# Side-chain swaps in a minibinder against ApaG

The target is protein ApaG from Erwinia tasmaniensis: MNDTPRVCVQVQSAYIESQSAPEEERYVFAYAVTIRNVGRIAVQLIGRYWLITNGNGRETEVQGEGVVGEQPHIEPGGEYQYTSGAVLETPIGTMQGHYQMIDADSENFRVEIPVFRLAIATHIH

Our starting binder is: RPLTPAERRARLLELAQLYVAAAYRAKRAEIDASRAGTLRSMVKVEHDGERLSFPVELEWERR

The two are predicted to dock like this:
């Protein structure tokens, strides 16, 4: 009987001024995700769910297989990193969700993605 | 010398900004013309004589 899988998720984001056009209500953000397997059994990311909420309260759901076209295996002590982006109609919003995963014993489980903010460059004061 | 975990995370965010900017620039017309709220694709570029792929997912909502 193996330990329960343990996975940590960190997300960093940044505003991309060069591709944004506030006069057209277009705000482009990049985000970088680090997924670390801090448990003792291997896991595989098989799907994702995002809830994106913009500054007007509009919610957009995204669900799909894998991330960025991959379903990576993450060994104990290992990590997987990827980058992605979001285009909002407002200069601020949030993202949250979960990854769907399978552990080495073929048990499905979810890894929560803590809410993080998408905001113009000076958000972290 | 290998980067520390913090240095790797900072570099990842830096690369994310570059890749997403390039992906959006390349796909702007499709995004602007599309009714879909999500674009999930690999952006392929040629750099230094080598073809590179950038795994990019973009989400948007069009009125």
């Amino acid at each position: 009987m193996n330990d329960t899988p343990r996975v940590c998720v960190q997300v960093q984001s940044a505003y991309i001024e060069s591709q944004s056009a506030p006069e057209e209500e277009r705000y482009v953000f990049a985000y970088a995700v680090t997924i670390r397997n801090v448990g003792r059994i291997a896991v595989q990311l098989i799907g994702r769910y995002w809830l994106i909420t913009n500054g007007n309260g509009r919610e957009t759901e995204v669900q799909g297989e894998g991330v960025v076209g991959e379903q990576p295996h993450i060994e104990p002590g290992g990590e997987y990193q990827y980058t992605s982006g979001a285009v909002l109609e407002t200069p601020i919003g949030t993202m949250q969700g979960h990854y769907q995963m399978i552990d080495a014993d073929s048990e499905n489980f979810r890894v929560e993605i803590p809410v993080f903010r998408l905001a113009i460059a000076t958000h972290i004061h | 010398r290998p980067l520390t975990p913090a240095e790797r995370r900072a570099r990842l965010l830096e690369l994310a900004q570059l890749y997403v900017a390039a992906a959006y620039r390349a796909k702007r017309a499709e995004i602007d013309a599309s009714r879909a709220g999500t674009l999930r694709s690999m952006v392929k570029v040629e750099h230094d004589g080598e073809r590179l792929s950038f795994p990019v997912e973009l989400e948007w909502e069009r009125r």

None of these binders has been made or tested, so every structure and outcome here is a prediction.

1. The V20I mutant is predicted to bind the target worse than the starting design. Val20, on the binder's helix, sits against the target's Ile16, Ala30, Ser84 and Gly85. With isoleucine, no reliable bound arrangement emerges, which suggests there is little room here for even one more carbon.

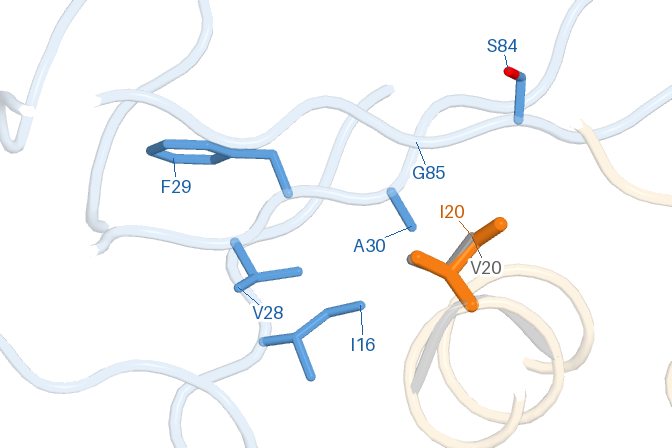
The V20I swap, old side chain gray and new one orange, with target residues including Ile16, Ala30, Ser84 and Gly85 in blue. These views use one predicted model apiece and draw its polar contacts as dashes; the text counts only contacts that most of the models share.

2. Predicted binding strength for Y24Q+P55T is far lower than for the best design so far. Binder Tyr24 lies against target Gln19, Arg26, Val28 and Val87 and hydrogen-bonds to that arginine, while binder Pro55 touches target Val68. The mutant cannot be placed with confidence, and either swap could be responsible.

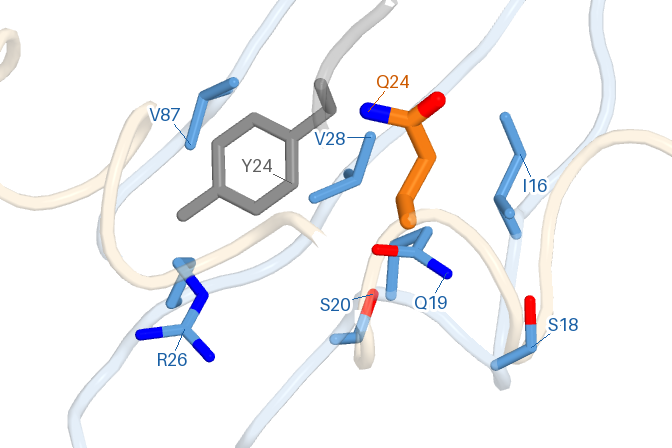
Y24Q, overlaid on the earlier design's pose, with target Gln19, Arg26, Val28 and Val87.

3. For R8A+A21L, modelled binding deteriorates sharply. Alanine cannot keep binder Arg8's salt bridge to target Glu79, and leucine may crowd target Ile16, where binder Ala21 rests. The modelled complex is uncertain, and we cannot separate the two effects.

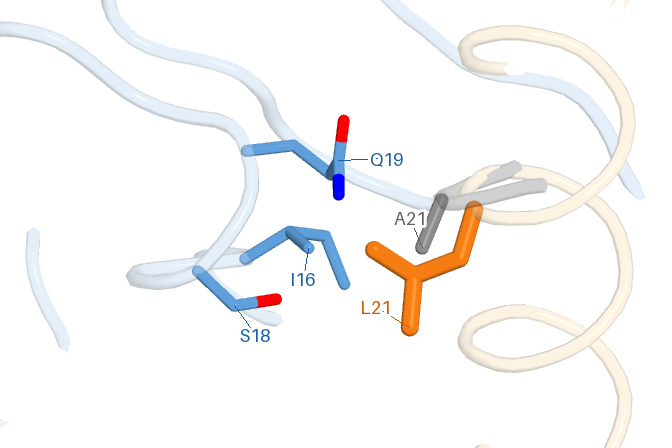
A21L beside target Ile16, Ser18 and Gln19.

4. The L12W mutant is expected to bind about as well as the best design so far. Binder Leu12 contacts target Ala32, Gln81 and Thr83; tryptophan keeps these and also reaches target Tyr82. Apparently there is space for a large ring, but no reward for it.

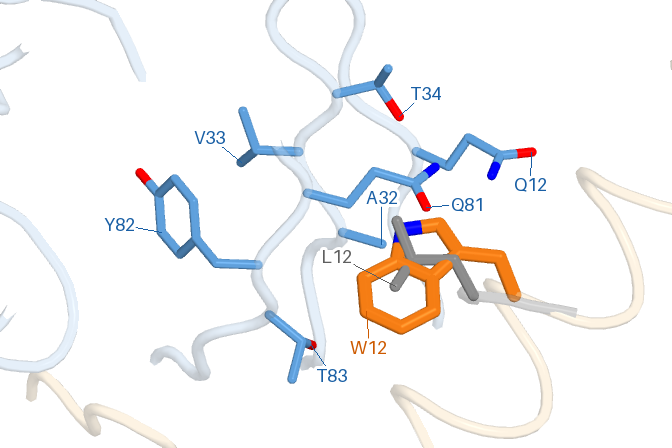
L12W with target Ala32, Gln81, Tyr82 and Thr83.

5. Computed binding strength for Y19F seems level with the best design so far. Either ring only grazes target Thr83, so the hydroxyl of binder Tyr19 probably contributes little.

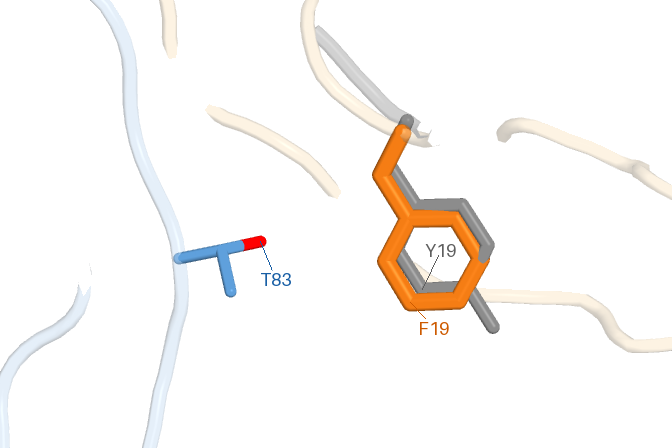
Y19F next to target Thr83.

6. For E57D, predicted binding stays essentially unchanged. On the binder's second strand, both acids form a salt bridge with target Arg48, touch target Val68 and hydrogen-bond to its backbone. Main-chain bonds to target Ser84 and Gly85 persist too, so the shorter acid appears able to do the same job.

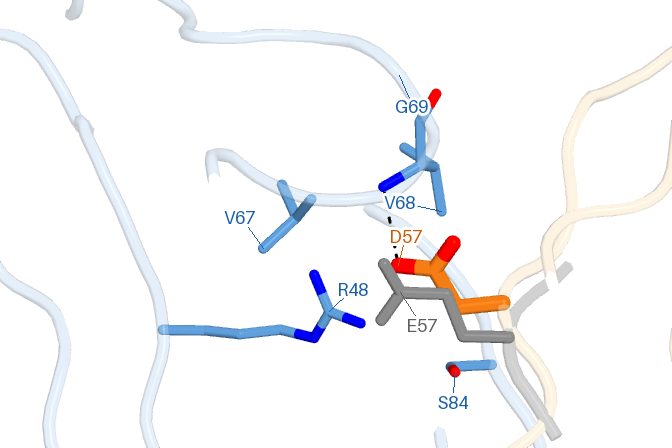
E57D with target Arg48, Val68 and Ser84.

7. The A16Y+Y19T mutant is predicted to bind worse. Binder Ala16 rests on target Thr83, which binder Tyr19 merely brushes, and after the swaps the binder has no dependable placement. A tyrosine may be too bulky for the alanine's space, though threonine, a poorer helix former, could also be at fault.

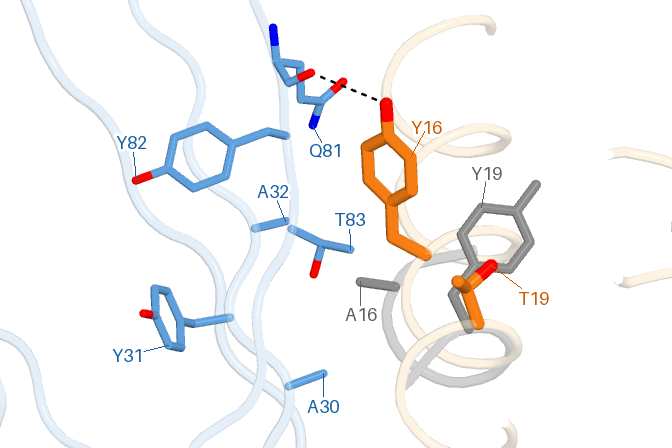
A16Y+Y19T near target Ala30, Ala32, Gln81 and Thr83.

8. Modelled binding strength for L12V is higher than for the best design so far. Valine keeps the contact with target Gln81 but lets go of Ala32 and Thr83. Elsewhere, binder Arg9 gains a backbone hydrogen bond to target Gln12, and binder Thr38 meets target Val62. The binder may settle a little differently, although that Arg9 bond also appears with L12W, to no benefit. We carry L12V forward.

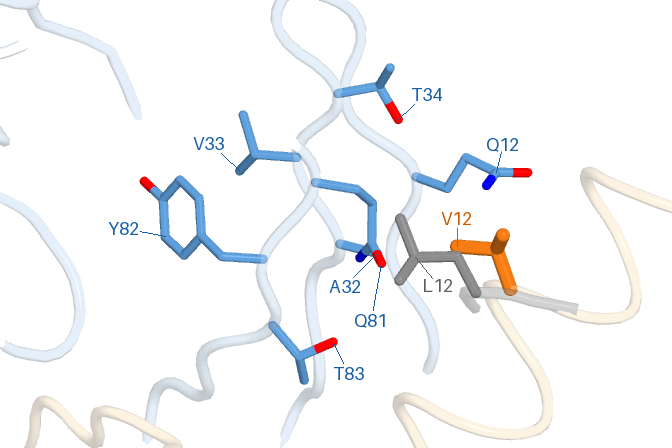
L12V with target Gln12, Ala32, Gln81 and Thr83.

9. For V12I+R40V, predicted binding improves. Isoleucine touches target Gln81 just as valine does. On the binder's first strand, Arg40 lies against target Val68 and Gly69, whereas the new valine touches only Val68. Valine suits both a strand and a nonpolar neighbour, which may help, but neither swap can take the credit alone. We keep both.

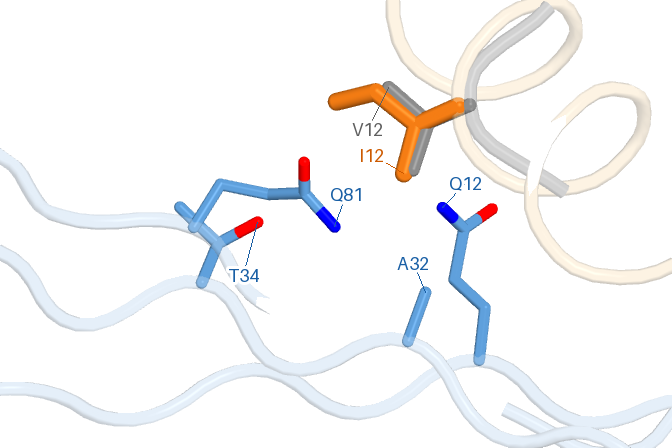
V12I with target Gln12, Ala32, Thr34 and Gln81.

10. The E57D mutant, on this new background, is expected to bind about as well as the best design so far. Aspartate retains the salt bridge to target Arg48 and adds hydrogen bonds to the target backbone at Val68 and Thr83. The extra contacts bring no clear gain, and binder Glu57 stays.

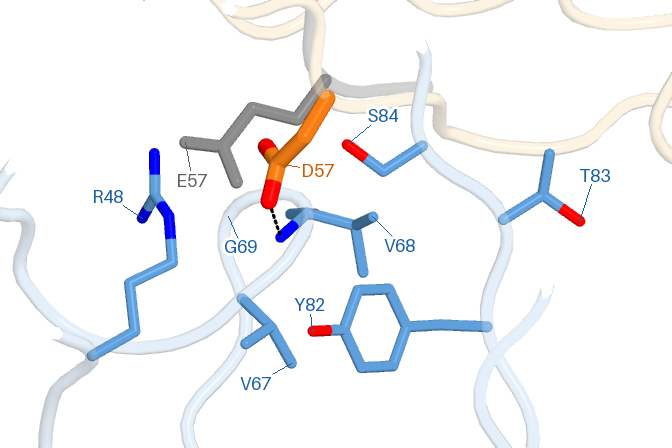
E57D among target Arg48, Val68, Thr83 and Ser84.

11. Computed binding strength for Y24N is far lower than for the best design so far. No trustworthy complex emerges. Asparagine is presumably too short and polar to replace a ring that spans target Gln19, Arg26, Val28 and Val87. This time a single swap points to the importance of binder Tyr24.

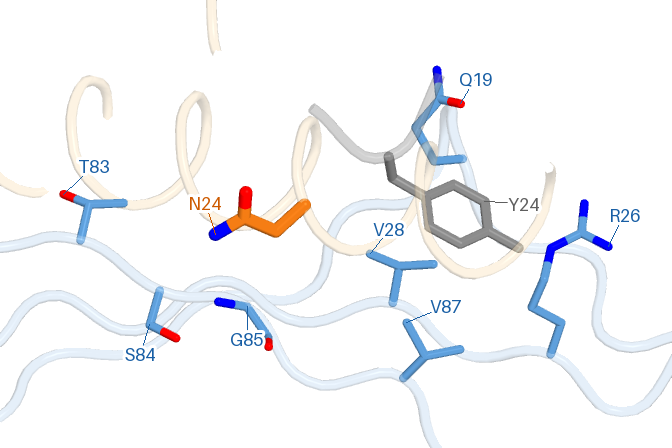
Y24N, overlaid on the earlier design's pose, with target Gln19, Arg26, Val28 and Val87.

12. For E61Q, modelled binding holds roughly steady. Binder Glu61 hydrogen-bonds to target Asn54 and the backbone of target Glu89, but sits near the latter's negative charge. Glutamine bonds to target Thr60 instead and keeps the main-chain pairing with target Val87. Relief from repulsion may offset the lost bonds, and the swap is not kept.

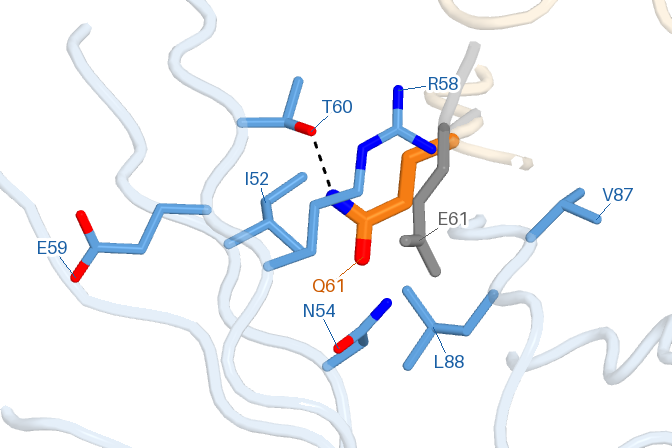
E61Q with target Asn54, Thr60, Val87 and Leu88.

13. The R28D mutant is predicted to bind far worse. In the best design so far, binder Arg28 forms a salt bridge with target Glu24, despite lying near target Arg26. Aspartate makes no lasting contact with the target. It is probably too short to profit from Arg26, and Glu24 may repel it.

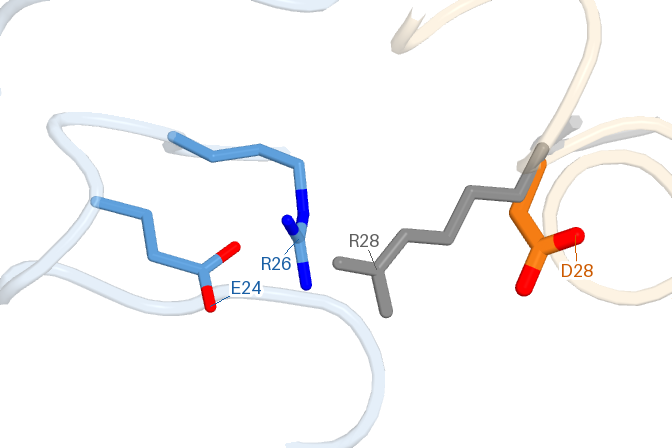
R28D with target Glu24 and Arg26.

14. Expected binding strength for A16S+R25Y is far below that of the best design so far. Serine keeps binder Ala16's contact with target Thr83 and adds a hydrogen bond to it, while binder position 25 only skims target Gln19 before and after. These contacts do not explain so large a drop.

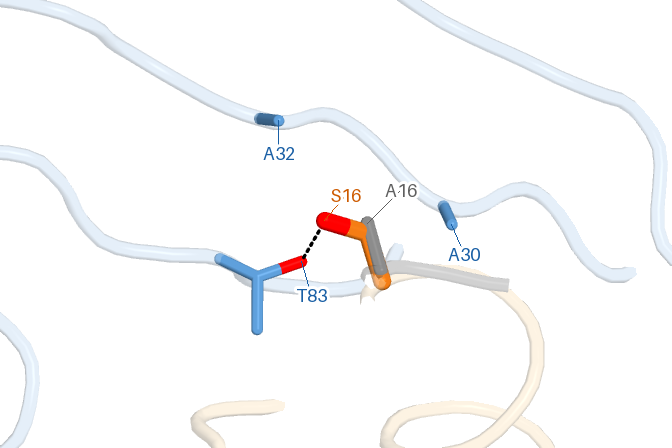
A16S beside target Ala30, Ala32 and Thr83.

15. For V20F, predicted binding deteriorates severely. Binder Val20 now nestles against target Ala30 and Gly85, and with phenylalanine no convincing binding mode is found. Taken with V20I, this suggests a shallow spot where the helix comes too close to the target for larger side chains.

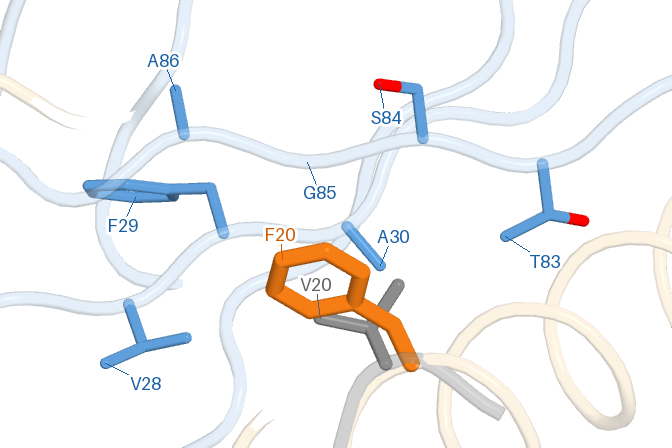
V20F with target Val28, Ala30, Ser84 and Gly85.

16. The F54V mutant is predicted to bind the target better. Neither side chain at this position on the binder's second strand keeps a stable hold on the target, so direct contacts do not explain the gain. Elsewhere, binder Glu59 comes to rest on target Tyr31, and binder Glu57 loses its backbone bond to target Ser84. Valine may subtly reshape or steady the strand. We carry F54V forward.

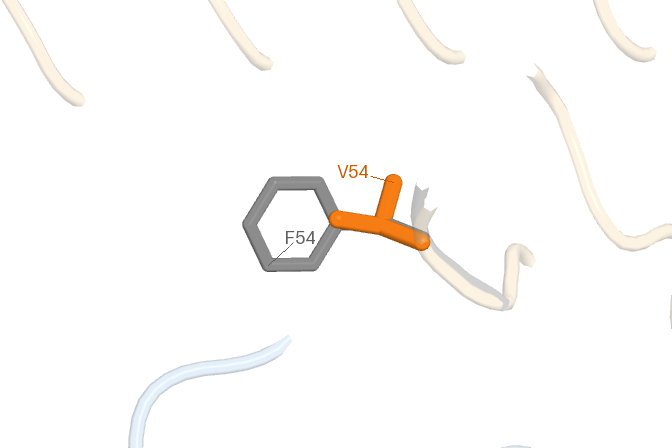
F54V, with no target residue near enough to be drawn.

17. Modelled binding strength for L58Y is far lower than for the best design so far. Binder Leu58 lies over target Gly85, and tyrosine keeps that contact while adding target Val87. Binder Thr38 shifts from target Val62 to Arg48. The contacts offer no clear cause, though the larger ring might strain the pairing between the two proteins' strands.

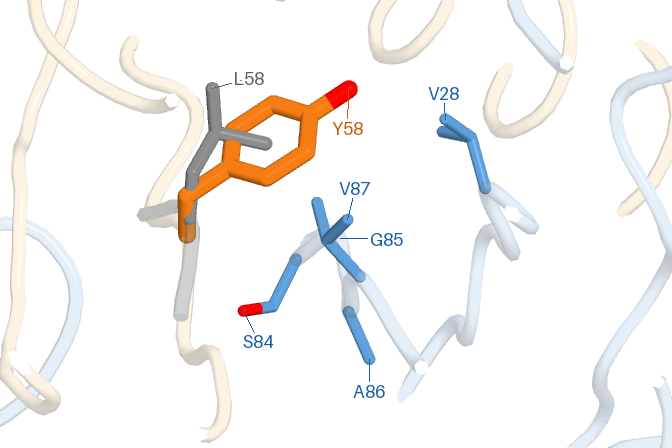
L58Y with target Val28, Gly85 and Val87.

18. For L13Q, computed binding remains about the same. Binder Leu13 covers target Gln12, Ser13 and Ala14, whereas glutamine touches only Ala14, and binder Ala16 slips off target Thr83. This part of the helix seems forgiving, but with nothing gained, the leucine stays.

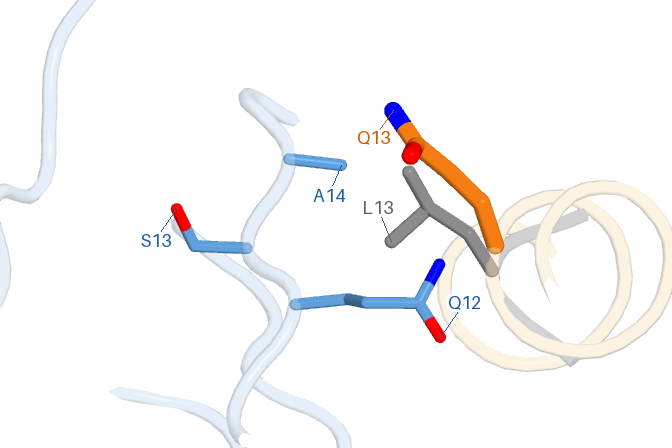
L13Q beside target Gln12, Ser13 and Ala14.

The best design overall is mutant 16, which carries L12I+R40V+F54V relative to the start and is predicted to bind far better: RPLTPAERRARILELAQLYVAAAYRAKRAEIDASRAGTLVSMVKVEHDGERLSVPVELEWERR

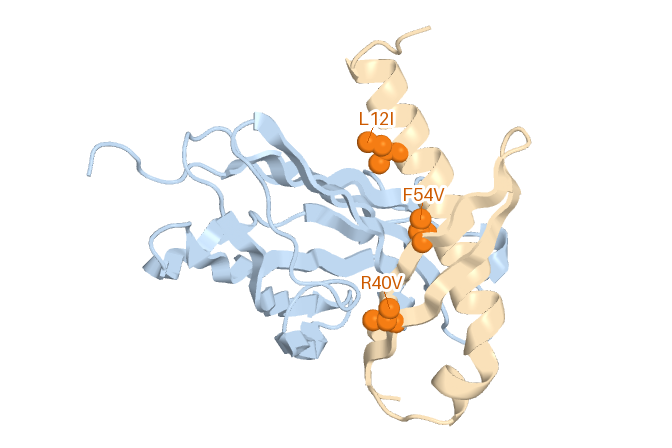
The whole final complex, with the target pale blue, the binder pale orange and the side chains that differ from the start as orange spheres.

So what does ApaG want from a binder? The predictions favor a helix lying close against its sheet, together with a strand whose backbone pairs with target Gly85 and Val87. On the binder's helix, they favor a compact valine at 20, a tyrosine at 24 across target Arg26, Val28 and Val87, and an arginine at 28 within reach of target Glu24. Alanine looks safest at 16 and 21, though those positions change only in paired swaps.

On the binder's second strand, the predictions favor leucine at 58 and accept either acid at 57, facing target Arg48. The predicted gains come with beta-branched, nonpolar residues in the binder: valine at 54, valine at 12, and then isoleucine at 12 together with valine at 40. Binder positions 13, 19 and 61 tolerate the swaps tried.

The changes to avoid in the binder are extra bulk at 20 or 58, a small polar residue in place of Tyr24, and a reversed charge at 28. Added contacts alone are a poor guide to predicted binding.